Nanobody variants against Methylophaga dihydrofolate reductase

The target is dihydrofolate reductase from Methylophaga, the enzyme that reduces dihydrofolate to tetrahydrofolate.

Target sequence: MLSIIVAMDESGLIGRDNDLPWHLSADLQFFRKTTMGKPLIMGRHTHESIGRALPGRRNIVISHQSDYQPATGCELATSVDAALAMCEGGEEIMLMGGASLYAQCLSLADKLYLTRVKATLEGDTWFPAINWENWQRQSQQCHPADERNAYPYCFEVYQRVNSAQQ

Starting nanobody: EVQLVESGGGLVQPGGSLRLSCAASGFSLKMYDTAWYRQAPGKGRELVAGIEGHSRTKYADSVKGRFTISRDNAKNTLYLQMNSLRPEDTAVYYCAAAARIERTEGDDYEYWGQGTLVTVSS

This is the structural model for those sequences.
């Protein structure tokens, strides 16, 4: 089962200059709790920005270069299909981005963990268009802005319609 | 191969200025909470200034108004501009960083440079 975890603003913005245009400590905590103990797949660029393995999770880095060496404790896959094949059946596989992987994998995903940042900001990278008729919201938890979270935000979980027989 | 390398330390007279640099390699500095610490002989390390989150800065009370922390993401470098230096600012200055995605505010920093000595004396 493939799940996407992503934060976006009201316009679907996910990035600016290879970074986020917001800071939400609660989103980082949500990311860590939601992904812990699960296979985590990411693009090479995202991996290189972090520079190390994320603890407690199997880290799989996507790169077309078969001789690419990710950080110690990470595994290489040369495609999304190869990464999925490395994981056991019945596992929830978490995709954390970046933008190219989101675009490749949205049609494959069964579940979305979406952080909705309640702002409209300037940036240069957007999540692919989502046909919301294909998705049913399972939960929503909304929070006001505070000292560590510059904007109001909601954590939302969506299930793909008619994907229950995976 | 996460590395932090400080530079810019030296001998300066009271009232003078120095700019410290911390070059980061093996990761993107914008993804990390970052700080400058200092350690005088015989004392523990103390926070001087930090950048947490996207741009939230904090300063020790003893340096407010005199020191400025900044980050250049294009050069992957953290800076400390130190003005109106006093003999009490004499210390080894360390750059510190921790991946924001894995850090709770208040946690210790994960990576440290080797330090650069700043001496303020007549």
């Amino acid at each position: 089962m493939l799940s996407i975890i992503v934060a976006m603003d009201e316009s679907g913005l996910i990035g600016r200059d290879n970074d986020l245009p917001w800071h939400l400590s609660a989103d980082l905590q949500f990311f860590r709790k939601t992904t812990m103990g699960k296979p985590l797949i990411m693009g090479r660029h995202t991996h290189e920005s972090i520079g190390r393995a994320l603890p407690g999770r199997r880290n799989i880095v996507i790169s077309h270069q078969s001789d690419y060496q990710p950080a110690t404790g990470c595994e290489l896959a040369t495609s999304v299909d190869a990464a999925l094949a490395m994981c056991e059946g019945g596992e929830e596989i978490m995709l954390m981005g970046g933008a190219s992987l989101y675009a490749q994998c949205l049609s494959l995903a069964d579940k979305l963990y979406l952080t909705r940042v309640k702002a409209t900001l300037e940036g240069d990278t957007w999540f692919p268009a989502i046909n919301w008729e294909n998705w049913q919201r399972q939960s929503q938890q909304c929070h006001p802005a505070d000292e560590r979270n510059a904007y109001p935000y909601c954590f939302e979980v969506y299930q793909r319609v008619n994907s229950a027989q995976q | 191969e996460v590395q932090l390398v400080e530079s810019g330390g030296g001998l300066v007279q009271p009232g003078g200025s120095l700019r410290l640099s911390c070059a980061a390699s093996g990761f993107s500095l914008k993804m990390y909470d970052t700080a400058w610490y200092r350690q005088a002989p015989g004392k523990g390390r103390e926070l001087v200034a930090g950048i947490e989150g996207h741009s939230r800065t904090k300063y020790a009370d003893s340096v407010k108004g005199r020191f400025t922390i900044s980050r250049d993401n294009a050069k992957n470098t953290l800076y400390l501009q130190m003005n109106s230096l006093r003999p009490e600012d004499t210390a080894v200055y360390y750059c510190a960083a921790a991946a924001r995605i894995e850090r709770t505010e208040g946690d210790d920093y994960e990576y440290w440079g080797q330090g650069t000595l700043v001496t303020v004396s007549s």

The site on the target combines hydrophobic residues (Leu28, Phe31 and Ile50 in helices, Leu54 and Pro55 in a loop) with the basic Arg32, Arg52, Arg57 and Arg148 and the polar Asn18, Asp19 and Ser49. In the starting complex, the nanobody's CDR1 meets these polar residues and Ile50, CDR2 reaches target Leu20, and CDR3 covers the arginines and the other hydrophobic residues.

Numbering is sequential along each chain and follows no antibody scheme. All structures and effects on binding described here come from computation, not experiment. Each variant is built on and compared with the template, meaning the best design so far.

1. Against the template, Gly53 to Tyr in CDR2 likely loses on predicted binding. The glycine only grazes target His23, and the tyrosine variant has no reliable pose from which to read new contacts. The loop may lack room for a ring here, or it may need the backbone freedom that glycine allows. The starting design remains the template.

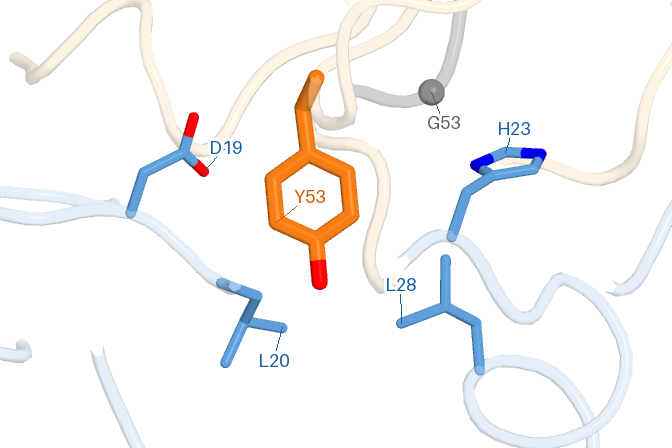
Gly53 to Tyr, with the old residue in gray, the new side chain in orange and target Asp19, Leu20, His23 and Leu28 in blue. Here and below, any dashes link polar atoms that lie close in one sampled model; only those that persist from model to model count as bonds in the text.

2. The model says Ile101 to Val in CDR3 weakens the interface with the target. Isoleucine rests against target Phe31, while the valine variant cannot be placed with confidence. Valine keeps the branching but is one carbon shorter, so it plausibly falls short of the aromatic ring. Ile101 stays.

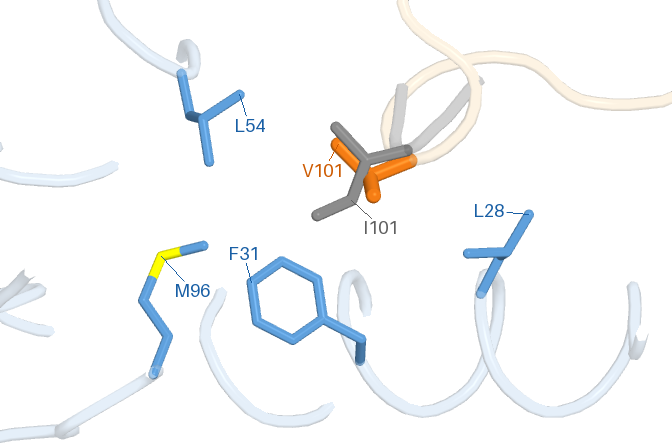
Ile101 to Val, with target Leu28, Phe31, Leu54 and Met96.

3. Applied to the template, Gly53 to Lys with Arg56 to Met is predicted to disfavor binding. Both original CDR2 residues sit at the margin of the interface: Gly53 brushes target His23, and Arg56 brushes His23, Glu147 and Arg148. The variant's pose is uncertain, and these faint contacts neither explain the loss nor assign it to one replacement. Neither is kept.

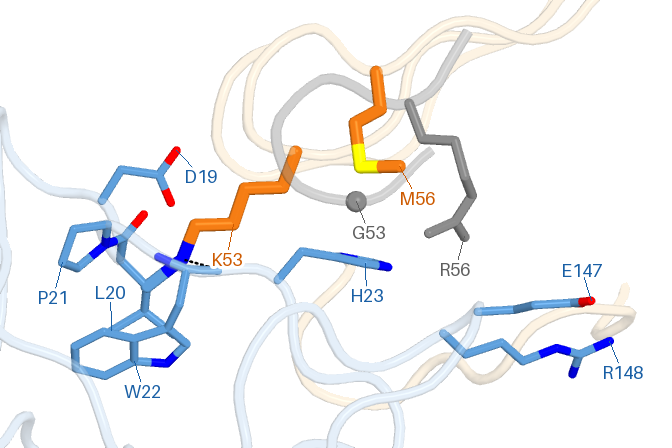
Gly53 to Lys and Arg56 to Met, with target Asp19 through His23, Glu147 and Arg148.

4. Thr104 to Val in CDR3 likely ties with the template on predicted binding. Threonine hydrogen-bonds to target Arg32, whereas valine, similar in shape but without the hydroxyl, hardly reaches it. The backbone of binder Glu102 also loses its hydrogen bond to that arginine. These bonds seem to contribute little, perhaps because water can substitute for them. The template is unchanged.

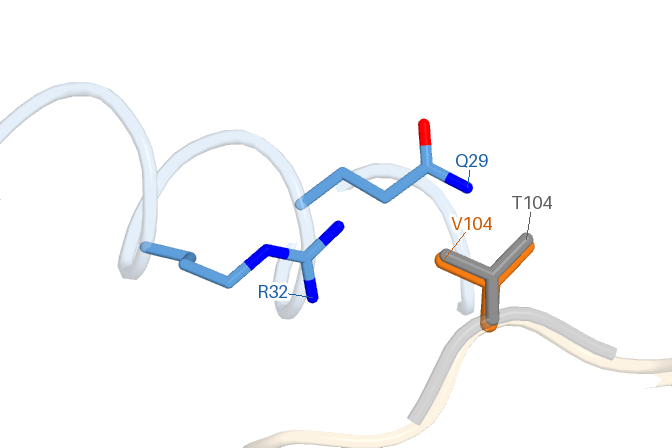
Thr104 to Val, with target Gln29 and Arg32.

5. In the model, Tyr32 to Leu in CDR1 with His54 to Asn in CDR2 weakens the interface. Tyr32 lies against target Ile50 and hydrogen-bonds to its backbone, and His54 bonds to the backbone of target Leu20. No dependable pose emerges for the variant. Leucine has no hydroxyl to reproduce the tyrosine's bond, but either replacement could be responsible, and both are dropped.

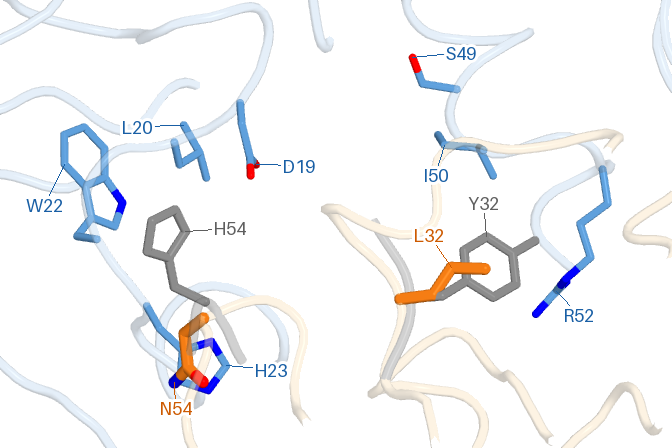
Tyr32 to Leu and His54 to Asn, laid onto the template's pose, with target residues including Leu20, Ser49 and Ile50.

6. Placed in the template, Glu105 to Tyr in CDR3 is expected to disfavor binding. The glutamate lies along target Arg148 and forms a salt bridge with it. The tyrosine variant's placement is unresolved, but a neutral ring cannot supply that charge pairing, which is a reasonable explanation for the loss. Glu105 is retained.

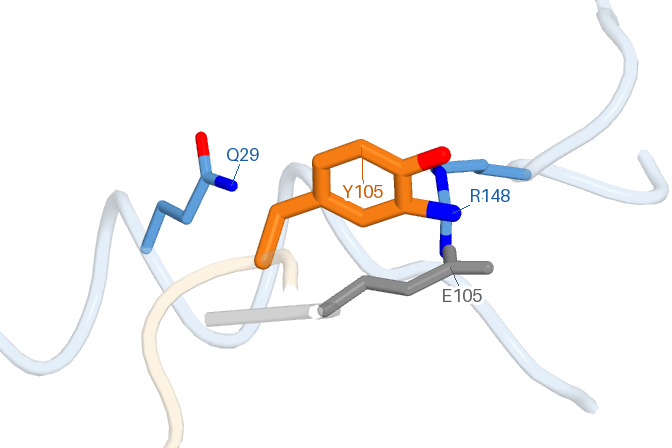
Glu105 to Tyr, with target Gln29 and Arg148.

7. Against the template, Tyr32 to Lys with Gly53 to Asn likely loses on computed binding. The pair removes the CDR1 ring and hydroxyl that engage target Ile50, and adds a side chain where CDR2 skims target His23. The resulting complex is too uncertain to interpret. Both positions have appeared in earlier losses, but their shares here cannot be separated. The template stands.

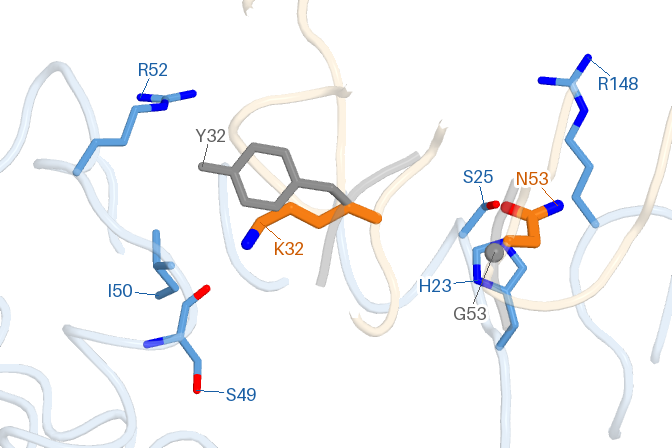
Tyr32 to Lys and Gly53 to Asn, laid onto the template's pose, with target residues including His23, Ser49, Ile50 and Arg52.

8. The model says Lys30 to Ser in CDR1 strengthens the interface. Lysine hydrogen-bonds to the backbone of target Asp17 and Asn18 and leans on Asn18 and Asp19. Serine keeps the Asn18 bond and the Asp19 contact, and binder Arg71, in the framework, gains a salt bridge to Asp19. A small neutral residue may give that arginine room to approach. Binder Glu102 and Thr104 lose their hydrogen bonds to target Arg32, which again look dispensable. This variant becomes the template.

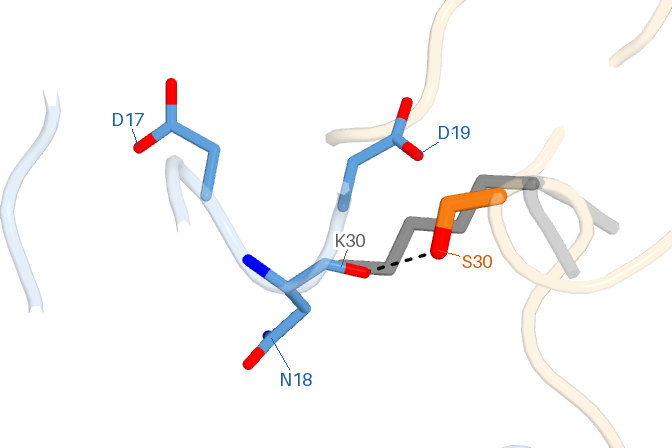
Lys30 to Ser, with target Asp17, Asn18 and Asp19.

9. Applied to the new template, Ile101 to Leu is predicted to be binding-neutral. Both isomers sit against target Phe31, consistent with a need for hydrophobic reach that valine does not meet. Elsewhere, binder Met31 gains contact with target Ile50, and binder His54 trades a hydrogen bond to target Arg16 for packing against Leu20. With no net gain, the template keeps isoleucine.

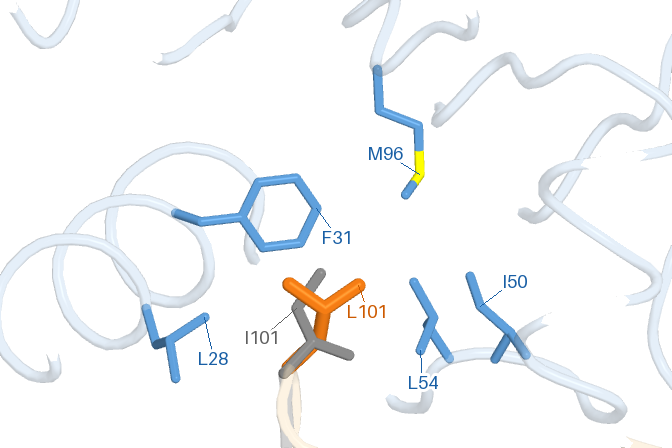
Ile101 to Leu, with target Leu28, Phe31, Ile50, Leu54 and Met96.

10. Glu52 to Tyr in CDR2 with Arg103 to Tyr in CDR3 likely loses heavily to the template on predicted binding. Binder Glu52 has no consistent target contact, Arg103 only grazes target Arg32, and the variant finds no trustworthy pose. The contacts do not explain so large a loss. The new rings might disturb the binder's own loops, though neither is tested alone. Both are discarded.

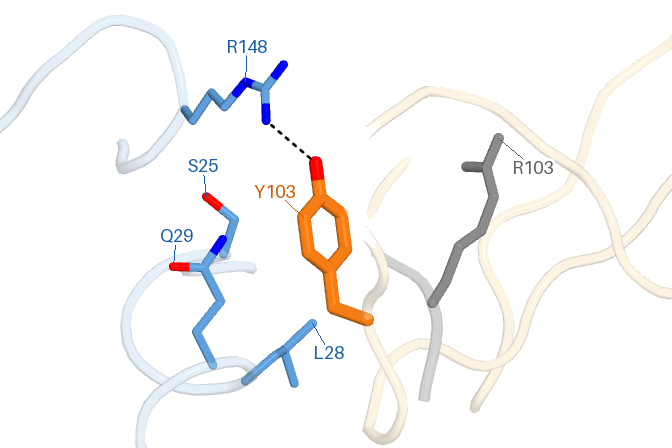
Arg103 to Tyr, with target Ser25, Leu28, Gln29 and Arg148.

11. According to the model, Glu102 to Asp in CDR3 leaves the interface about as strong as before. The shorter acid gives up packing against target Leu54 and Pro55 and settles against Arg32, while the salt bridge to target Arg57 persists. This suggests that charge matters more than length here. Glu102 stays in the template.

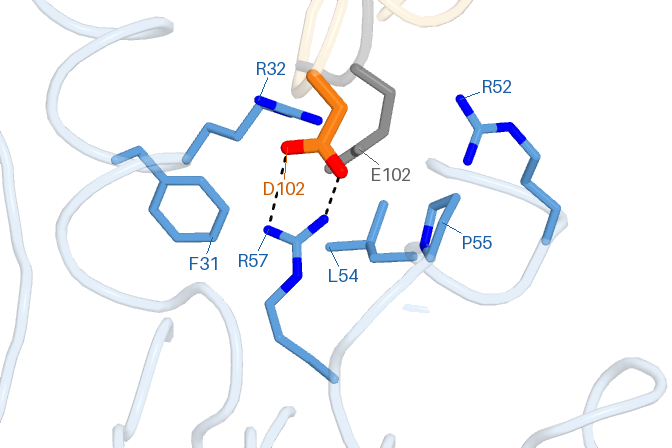
Glu102 to Asp, with target residues including Arg32, Leu54, Pro55 and Arg57.

12. Applied to the template, Ala99 to Leu in CDR3 strongly favors predicted binding. Alanine scarcely reaches target Arg52, whereas leucine packs against both Ile50 and Arg52. Binder Met31 also gains contact with Ile50 as binder Tyr32 loses its packing there. The larger aliphatic side chain probably fills a gap, covering the isoleucine and the nonpolar stem of the arginine. Leu99 joins Ser30 in the template.

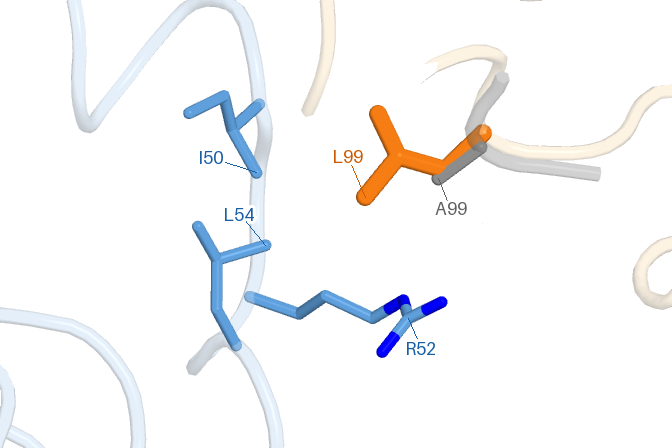
Ala99 to Leu, with target Ile50, Arg52 and Leu54.

13. Against this template, Ser30 to Arg likely loses on modelled binding. Arginine keeps serine's contacts and adds packing against target Asn18 and a hydrogen bond to target Ser49. However, binder Arg71 loses its salt bridge to target Asp19, and binder Met31 comes away from target Ile50. Like lysine, this long cation may crowd or repel Arg71, at a cost its own contacts do not repay. Ser30 is kept.

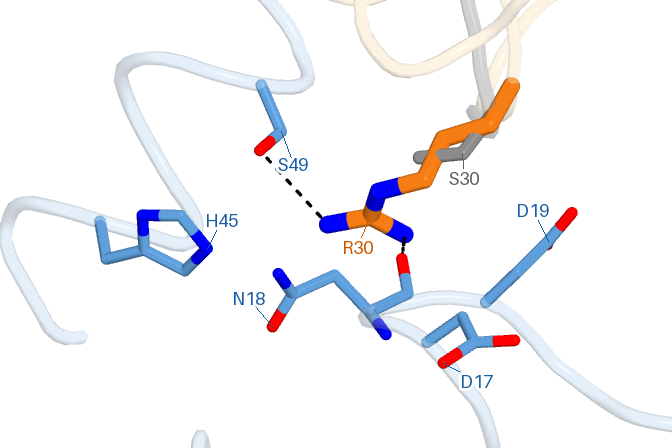
Ser30 to Arg, with target Asp17, Asn18, Asp19, His45 and Ser49.

14. The model says His54 to Tyr leaves the strength of the interface essentially intact. In this template, histidine hydrogen-bonds to target Asp19 and rests on Pro21. Tyrosine retains only the proline contact, and binder Arg56 comes close to the like-charged target Arg148. The histidine's partners shift from one template to another, so it seems to be a loose contact that is cheap to alter. The replacement is not carried forward.

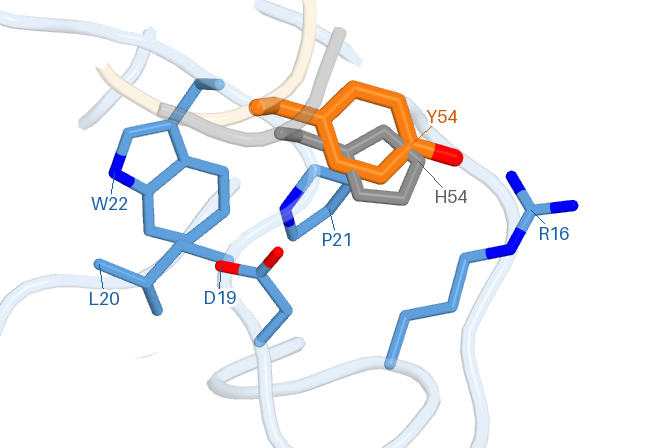
His54 to Tyr, with target Arg16, Asp19, Leu20, Pro21 and Trp22.

15. Applied together, His54 to Gly and Ile101 to Leu are predicted to favor binding. Glycine gives up the contacts with target Asp19 and Pro21 and merely brushes His23. Ile101, which in this template lies against target Leu28 and Leu54, gives way to a leucine touching Phe31 and Leu54. Leucine alone is neutral in variant 9, but that background lacks Leu99. The gain could therefore come from a freer CDR2, a better hydrophobic fit, or both. The pair enters the template.

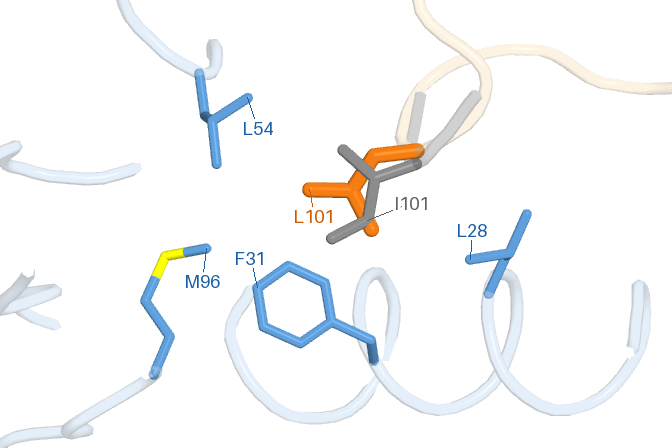
Ile101 to Leu, with target Leu28, Phe31, Leu54 and Met96.

16. Against the template, Leu99 to Phe likely loses by a wide margin on predicted binding. The ring keeps leucine's contacts with target Ile50 and Arg52 and adds Leu54, so the contacts alone do not account for the drop. With leucine ahead of both alanine and phenylalanine, the space appears to suit a medium, flexible side chain and may be strained by a rigid ring. Leu99 remains.

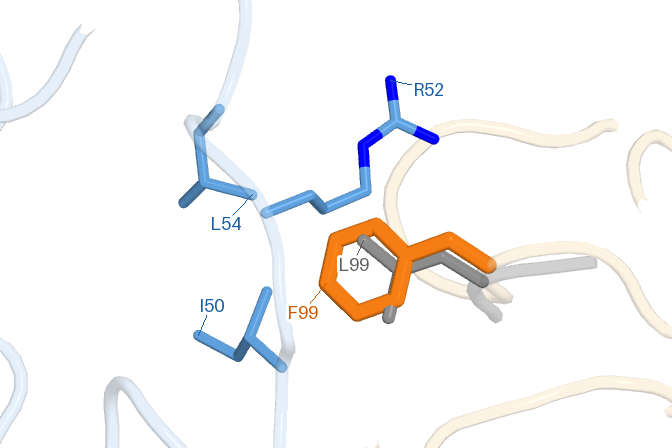
Leu99 to Phe, with target Ile50, Arg52 and Leu54.

The best design overall is variant 15, which carries Lys30 to Ser, His54 to Gly, Ala99 to Leu and Ile101 to Leu. Its predicted binding is far better than that of the starting design, and its interface is modelled with confidence.

Final nanobody: EVQLVESGGGLVQPGGSLRLSCAASGFSLSMYDTAWYRQAPGKGRELVAGIEGGSRTKYADSVKGRFTISRDNAKNTLYLQMNSLRPEDTAVYYCAAALRLERTEGDDYEYWGQGTLVTVSS

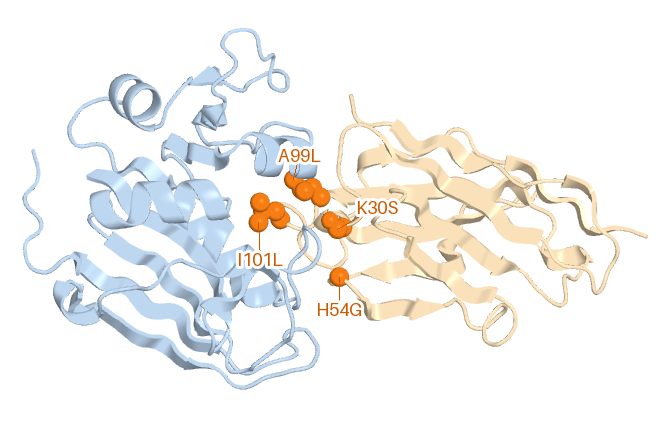
The whole final complex, with the target in pale blue, the binder in pale orange and the side chains that differ from the start as orange spheres.

The predictions favor a CDR3 that combines aliphatic packing with negative charge. Binder Leu99 covers target Ile50 and Arg52, Leu101 meets target Phe31 and Leu54, and Arg100 lies against target Leu28. Size matters: alanine and phenylalanine both fare much worse than leucine at 99, and valine fares worse than isoleucine at 101. Around this core, binder acids pair with target arginines: Glu102 with Arg32 and Arg57, Glu105 with Arg148, and the untested Glu110 with Arg52. Aspartate is tolerated at 102, while tyrosine at 105 is disfavored.

In CDR1, the predictions favor a small polar residue at binder position 30, beside target Asn18 and Asp19, over lysine or arginine. Binder Ser28, Met31 and Tyr32 hold target Ser49 and Ile50, and the tyrosine is best retained, although it is only replaced in paired variants. In CDR2, glycine is preferred at 53, and glycine at 54 does well alongside Leu101. Binder positions 54 and 104 can give up their hydrogen bonds at little predicted cost, whereas tyrosines placed together at binder positions 52 and 103 are best avoided.